# Side-chain replacements in a nanobody against a PAS domain

The target is a bacterial PAS domain-containing protein. Its binding site combines helices, strands and adjoining loops, offering both polar groups and hydrophobic surface.

Target sequence: MSGETYVNNKETLLATILDNWHKPIVFVDANHIIQYMNVPAQRHYAKWGTVVGKSIFDCHNDNSRKIIQDAYRQLKDGAEEVLFTTNEKHRVYMRGVRDSKGTLLGYIERYEPPVGK

Starting nanobody: DVQLVESGGGLVQAGGSLGLSCAASGTISRGENMGWYRQAPGKQREMVATSTSVGRTYYADSAKGRFTISRDNAKNTVYLQMNSLKPEDTAVYYCNYGELTVVLNTGNYWGQGTQVTVSS

Predicted structure:
Amino acid sequence: MSGETYVNNKETLLATILDNWHKPIVFVDANHIIQYMNVPAQRHYAKWGTVVGKSIFDCHNDNSRKIIQDAYRQLKDGAEEVLFTTNEKHRVYMRGVRDSKGTLLGYIERYEPPVGK
Amino acid sequence: DVQLVESGGGLVQAGGSLGLSCAASGTISRGENMGWYRQAPGKQREMVATSTSVGRTYYADSAKGRFTISRDNAKNTVYLQMNSLKPEDTAVYYCNYGELTVVLNTGNYWGQGTQVTVSS
Repeated sequence: MSGETYVNNKETLLATILDNWHKPIVFVDANHIIQYMNVPAQRHYAKWGTVVGKSIFDCHNDNSRKIIQDAYRQLKDGAEEVLFTTNEKHRVYMRGVRDSKGTLLGYIERYEPPVGK
Repeated sequence: DVQLVESGGGLVQAGGSLGLSCAASGTISRGENMGWYRQAPGKQREMVATSTSVGRTYYADSAKGRFTISRDNAKNTVYLQMNSLKPEDTAVYYCNYGELTVVLNTGNYWGQGTQVTVSS
């Protein structure tokens, strides 16, 4: 079996795995452009229309832009992830995505249930 | 459906102090982001201070060292203590209640505003 066959199918398999994850996953690159949403994330954001390809700064106001910038600064300073918001429904984290050399490629938005649930 | 009621605005001499408060009511999630914006005549609305759902605070450069935001989550109320006021702080101050994710604001509500006037 050739490595080329496995490489070509691996990208599709990995996307399929993420699409079958039970929580939204969103990837934003280091230029703050929304690059990927799994199927649960697409459902979660459906009522706001298509956001993939947009800068997150165009989707936020002055207050929330400062919150984004501070969370990203913490990732650049070495944090693995930052608790971004919490409410009665969930906790939202901004989690850094790094290559094997430790370079910050961007970040994901991921969800956890509320504390004490 | 969130309602925000600001109070505490008024006229104050330069160098003085003023405290603002904003109570949120209606169908709200406890501990969401709350903050203060201001708009001076002829200027765009600008952020002053934010208190986040996770207990962090952020200030505009113009407010740092002079203004303090605090909150009482049990009352869903946010406060802005403004010290060492300057005439350039004259503006309508608006309370904001925001629900957000990394991607976007999922809920965003504003108060009617309260006037702060700082005379020389």

The structures here are models, so every effect on binding is a prediction rather than a measurement. Numbering runs sequentially along each chain, not by an antibody scheme. Every replacement is in the nanobody, whose binding loops are CDR1, CDR2 and CDR3. Each mutant is built on and compared with the baseline, the best design so far.

## Tryptophan in place of Ser29, aspartate in place of Glu32

What do a larger ring and a shorter acid do in CDR1? Together they are expected to hurt. Trp29 rests against target Asn87, which serine only grazed, but Asp32 loses glutamate's hydrogen bond to that residue. Either could be responsible, and neither is kept.

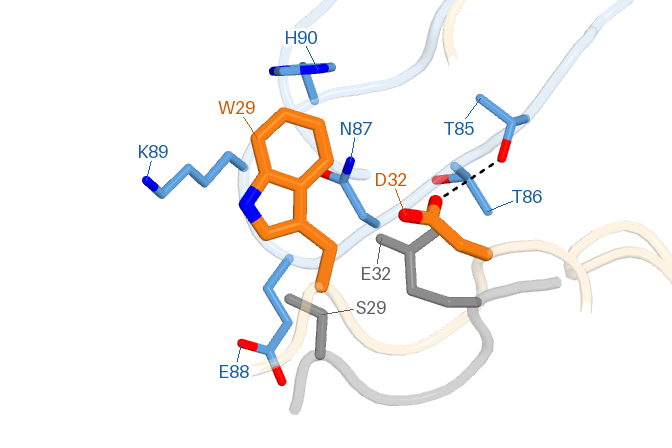
Tryptophan in place of Ser29 and aspartate in place of Glu32 near target Asn87 and Glu88, with old side chains gray, new ones orange and target residues blue. In every panel, a dashed line is a polar contact in that particular model; some don't hold up in repeat predictions, and the text doesn't count them.

## Arginine in place of Tyr58

Can this CDR2 position take a positive charge? The replacement is expected to hurt badly. Tyrosine lies against target Ile67 and Asp70 and hydrogen-bonds to the latter, whereas the mutant cannot be placed reliably. The flat ring probably suits this helix better, and it stays.

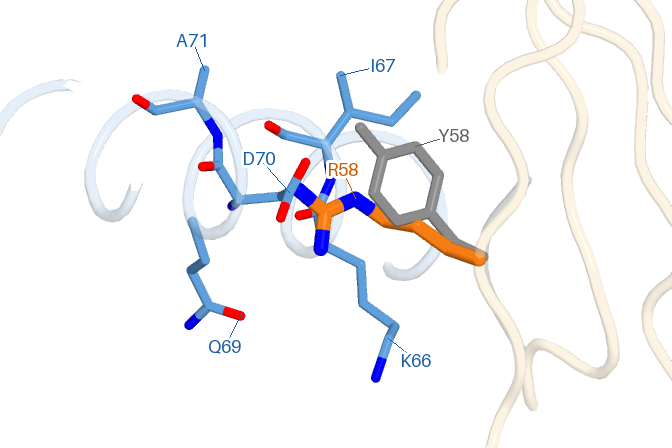
Arginine in place of Tyr58, overlaid on the baseline's pose near target Lys66, Ile67 and Asp70.

## Glycine in place of Arg30

How much does this CDR1 side chain matter? Removing it is expected to make little difference. Arginine's salt bridge and backbone hydrogen bond to target Glu88 both go, suggesting that they contribute little. The baseline stands.

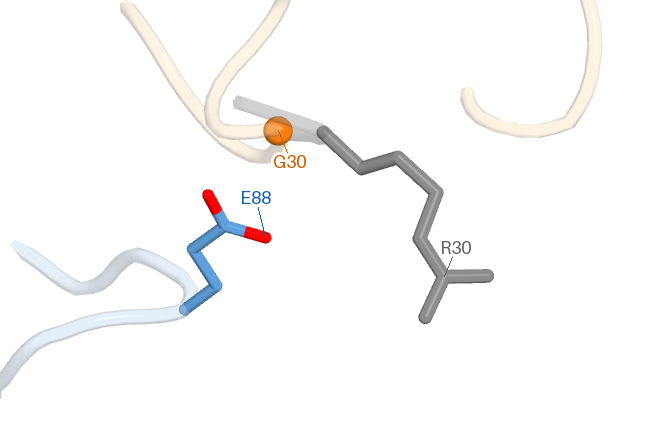
Glycine in place of Arg30 beside target Glu88.

## Threonine in place of Gly98, aspartate in place of Asn105

What follows from adding a hydroxyl and an acid to CDR3? The pair is expected to help, and becomes the baseline. Thr98 hydrogen-bonds to target Asn61, where glycine had no lasting contact. Asp105 keeps asparagine's bond to target Ser64, leans on His60 and adds bonds to the backbone of Cys59 and Asn61. This richer polar network may explain the gain, though neither replacement can be credited alone.

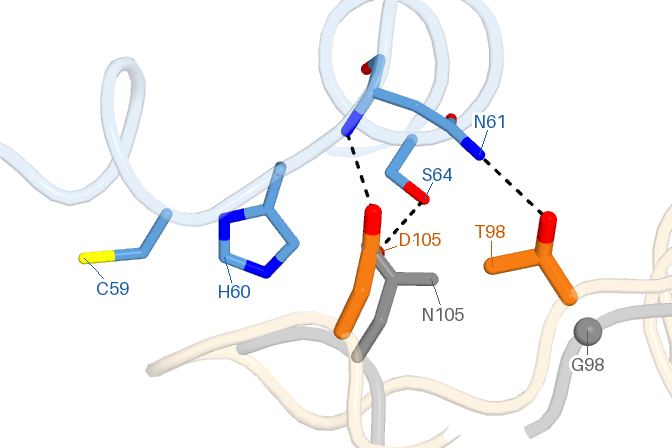
Threonine in place of Gly98 and aspartate in place of Asn105 near target Cys59, His60, Asn61 and Ser64.

## Leucine in place of Val54

Is there room for a longer hydrophobic side chain in CDR2? Leucine is expected to help and is carried forward. Valine touches target Leu83, Thr85 and Thr86, while leucine here touches only Leu83. A closer hydrophobic fit is possible, but the contacts do not explain the gain.

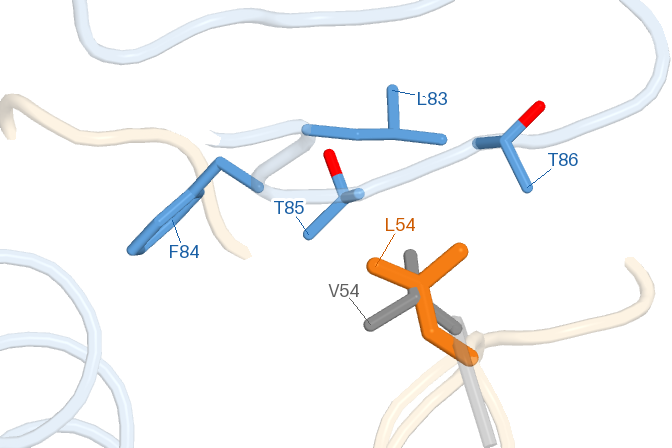
Leucine in place of Val54 beside target Leu83, Thr85 and Thr86.

## Glutamate in place of Gly35

What happens when this CDR1 glycine gains a charged side chain? That is expected to hurt severely, so glycine stays. It only skims target Asn63, and the mutant yields no dependable binding arrangement. There may be too little room for glutamate.

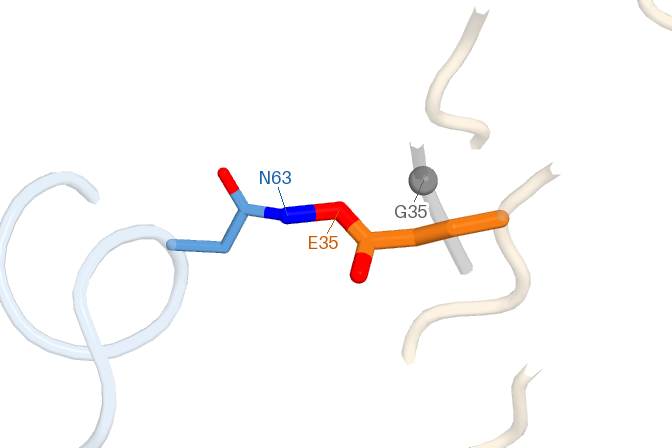
Glutamate in place of Gly35 near target Asn63.

## Valine in place of Thr98

Does shape alone suffice at this CDR3 position? Valine is expected to hurt. Though similar in size, it lacks the hydroxyl, and the hydrogen bond to target Asn61 fades to a light touch. That points to a useful role for the hydroxyl, and threonine is retained.

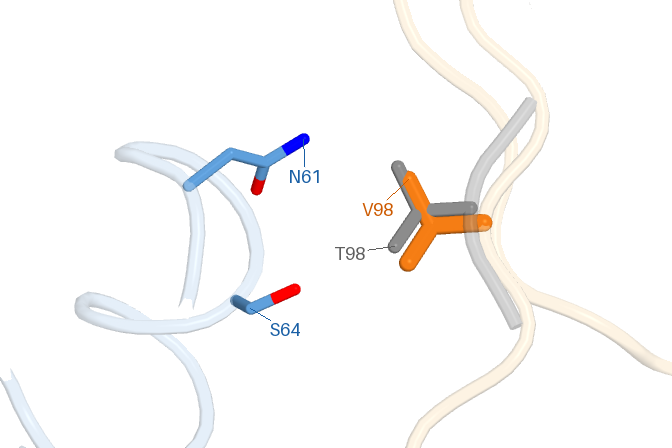
Valine in place of Thr98 near target Asn61 and Ser64.

## Leucine in place of Asp105

How does a nonpolar side chain fare here in CDR3? It is expected to hurt considerably and is dropped. The backbone bond to target Cys59 survives, but those to Ser64 and the Asn61 backbone vanish, plausibly because leucine has no side-chain oxygen to accept them.

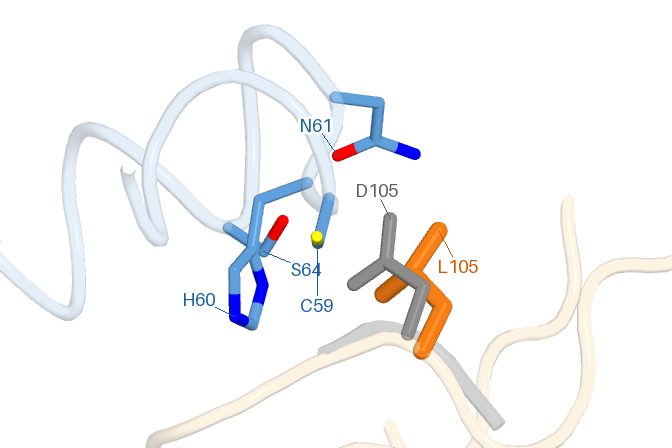
Leucine in place of Asp105 near target Cys59, Asn61 and Ser64.

## Arginine in place of Ser29, methionine in place of Ser53

What do longer side chains bring to CDR1 and CDR2? The expected effect is negligible, and both serines remain. Ser29 brushes target Asn87 and Glu88, while arginine sits near the similarly positive Lys89. Neither serine nor methionine at position 53 holds on to the target.

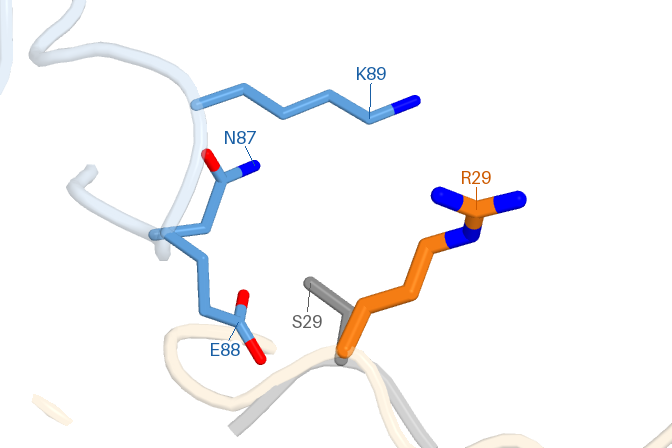
Arginine in place of Ser29 near target Asn87, Glu88 and Lys89.

## Tyrosine in place of Val103

Will this CDR3 position accept an aromatic ring? Binding is expected to stay about level, so valine remains. Tyrosine keeps contact with target Val26 and Tyr45, trades Met37 for Val28 and Glu109, and hydrogen-bonds to the backbone of Val26 and Glu109. Extra bonds need not pay, perhaps because burying polar groups costs their bonds to water.

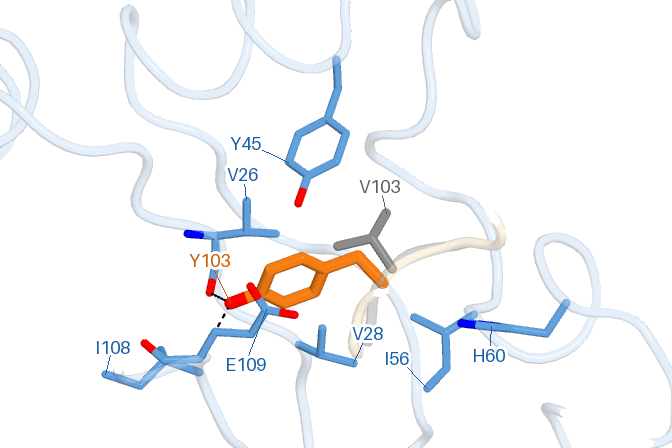
Tyrosine in place of Val103 among target Val26, Val28, Tyr45 and Glu109.

## Isoleucine in place of Thr101

Can another branched residue serve here in CDR3? Isoleucine is expected to hurt greatly and is discarded. Threonine hydrogen-bonds to target Tyr45 and, through its backbone, to His60, while the mutant's placement is uncertain. Losing the hydroxyl or adding bulk could be the cause.

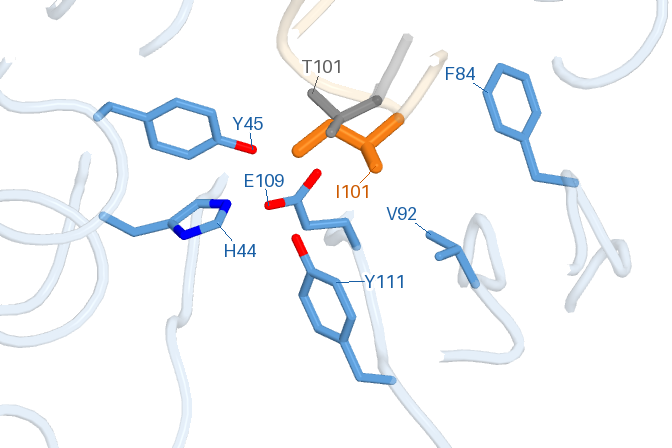
Isoleucine in place of Thr101 near target Tyr45, Phe84 and Glu109.

## Aspartate in place of Asn33, isoleucine in place of Leu100

What comes of conservative replacements in CDR1 and CDR3? They are expected to hurt substantially, and neither is adopted. Asp33 still touches target Ile67 and adds a hydrogen bond to Asn63. Ile100 keeps target His60, Ser64 and Phe84 but exchanges Thr85 for Ile67. The new charge or the altered branching may be at fault, but the contacts leave this open.

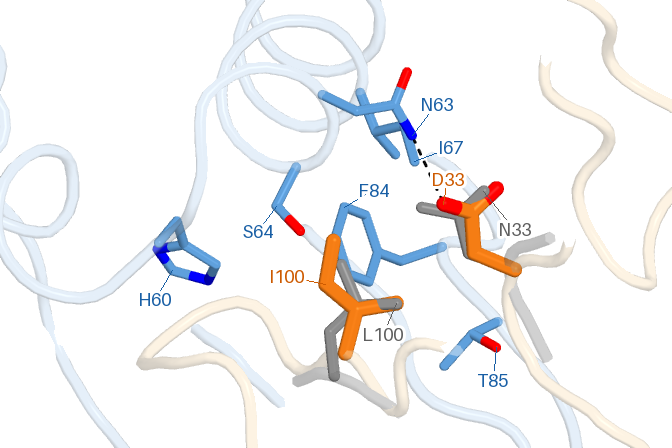
Aspartate in place of Asn33 and isoleucine in place of Leu100 near target His60, Asn63, Ile67 and Phe84.

## Glutamate in place of Asp105

Does the length of this CDR3 acid matter? Lengthening it is expected to hurt sharply, although the bonds to target Cys59, Asn61 and Ser64 persist. As with leucine, the nanobody's Asn33 loses target Ile67, and its framework Tyr37 loses Asp62. Both replacements may shift how the nanobody sits, and aspartate stays.

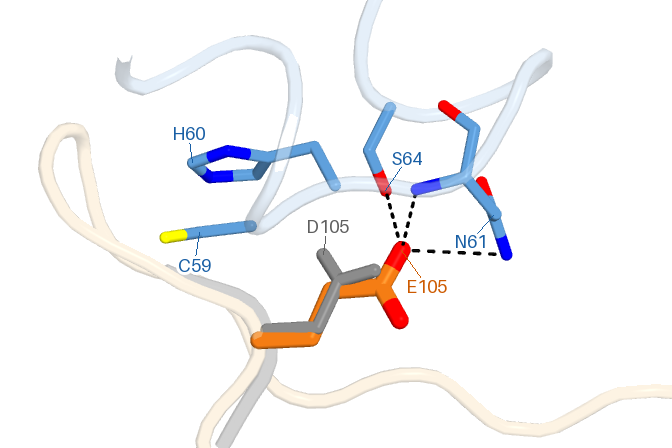
Glutamate in place of Asp105 near target Cys59, His60, Asn61 and Ser64.

## Asparagine in place of Glu32

What does neutralizing this CDR1 residue do? It is expected to help, giving a new baseline. Glutamate no longer holds target Asn87, and asparagine makes no lasting contact either. The effect may be indirect: the nanobody's Arg30 regains its backbone bond to target Glu88, and its Thr50 again bonds to Asn63.

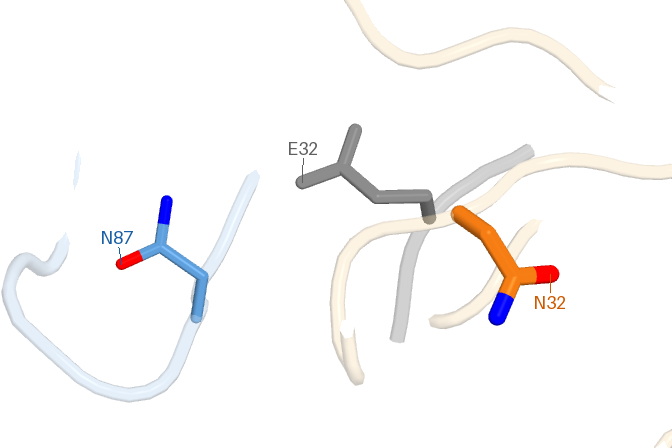
Asparagine in place of Glu32 near target Asn87.

## Glutamate in place of Asn33, asparagine in place of Thr101

Can other polar residues fill these CDR1 and CDR3 positions? The combination is expected to hurt heavily and is set aside. In the baseline, Asn33 meets target Ile67 and Thr101 bonds to Tyr45 and His60, but the mutant has no trustworthy modeled complex. Which replacement matters more is unknown.

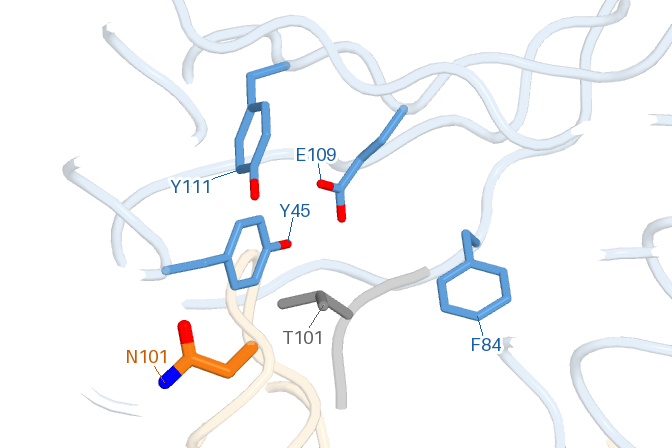
Asparagine in place of Thr101, overlaid on the baseline's pose near target Tyr45, Phe84 and Glu109.

## Threonine in place of Leu54, leucine in place of Val102

What if CDR2 turns more polar while CDR3 grows bulkier? This mutant is expected to hurt and is not kept. Leu54 now spans target Leu83, Thr85 and Thr86, and threonine gives up Thr86. Leu102 retains target Phe84, Tyr107 and Glu109 but swaps Met94 for Val28 and Ile108. Lost hydrophobic cover or crowding could each contribute.

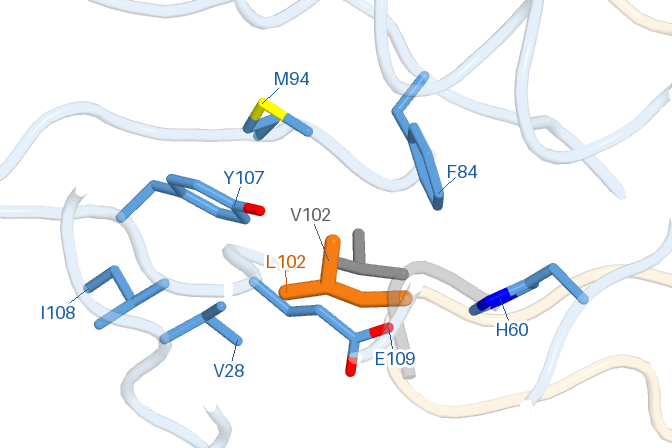
Leucine in place of Val102 among target Val28, Phe84, Met94, Tyr107 and Glu109.

## Phenylalanine in place of Thr106

How does a ring in CDR3 suit target Trp48? It is expected to hurt, so threonine stays. Both side chains touch Trp48, but the nanobody's Leu104 loses contact with target Cys59, suggesting that the extra bulk disturbs the loop.

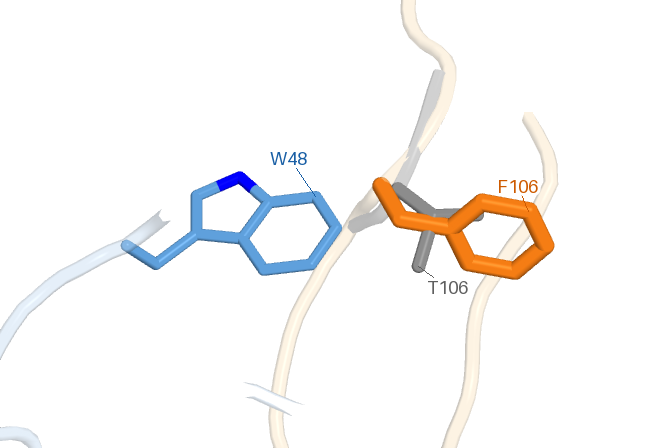
Phenylalanine in place of Thr106 beside target Trp48.

## What this target wants

The best design carries asparagine in place of Glu32, leucine in place of Val54, threonine in place of Gly98 and aspartate in place of Asn105. It is predicted to bind far better than the start, with a confidently modeled interface.

Final nanobody: DVQLVESGGGLVQAGGSLGLSCAASGTISRGNNMGWYRQAPGKQREMVATSTSLGRTYYADSAKGRFTISRDNAKNTVYLQMNSLKPEDTAVYYCNYTELTVVLDTGNYWGQGTQVTVSS

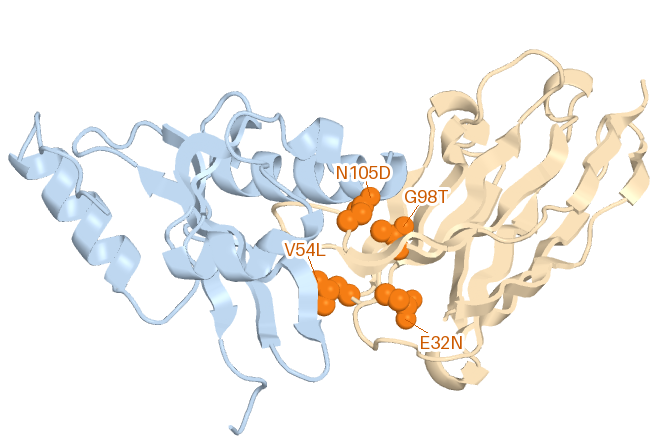
The final complex, with the target pale blue, the nanobody pale orange and side chains that differ from the start as orange spheres.

The predictions favor an interface carried largely by CDR3. The nanobody's hydrophobic Leu100, Val102, Val103 and Leu104 cover a target surface that includes Val26, Tyr45, Trp48, Phe84 and Tyr107. Short polar side chains appear to anchor the loop: Thr98 to target Asn61, Thr101 to Tyr45, and Asp105 to Asn61 and Ser64.

Outside CDR3, the models favor the ring of Tyr58 against target Ile67 and Asp70, hydrophobic Leu54 against Leu83, and neutral asparagine at nanobody position 32. The nanobody's Arg30 side chain seems dispensable, and its position 103 tolerates tyrosine.

The predictions argue against glutamate at nanobody position 35, arginine at 58, a ring at 106, nonpolar side chains at 98, 101 or 105, and a longer acid at 105. Acids at 33 are suspect, though they appear only alongside other replacements. Overall, exact fit seems to matter more than added contacts.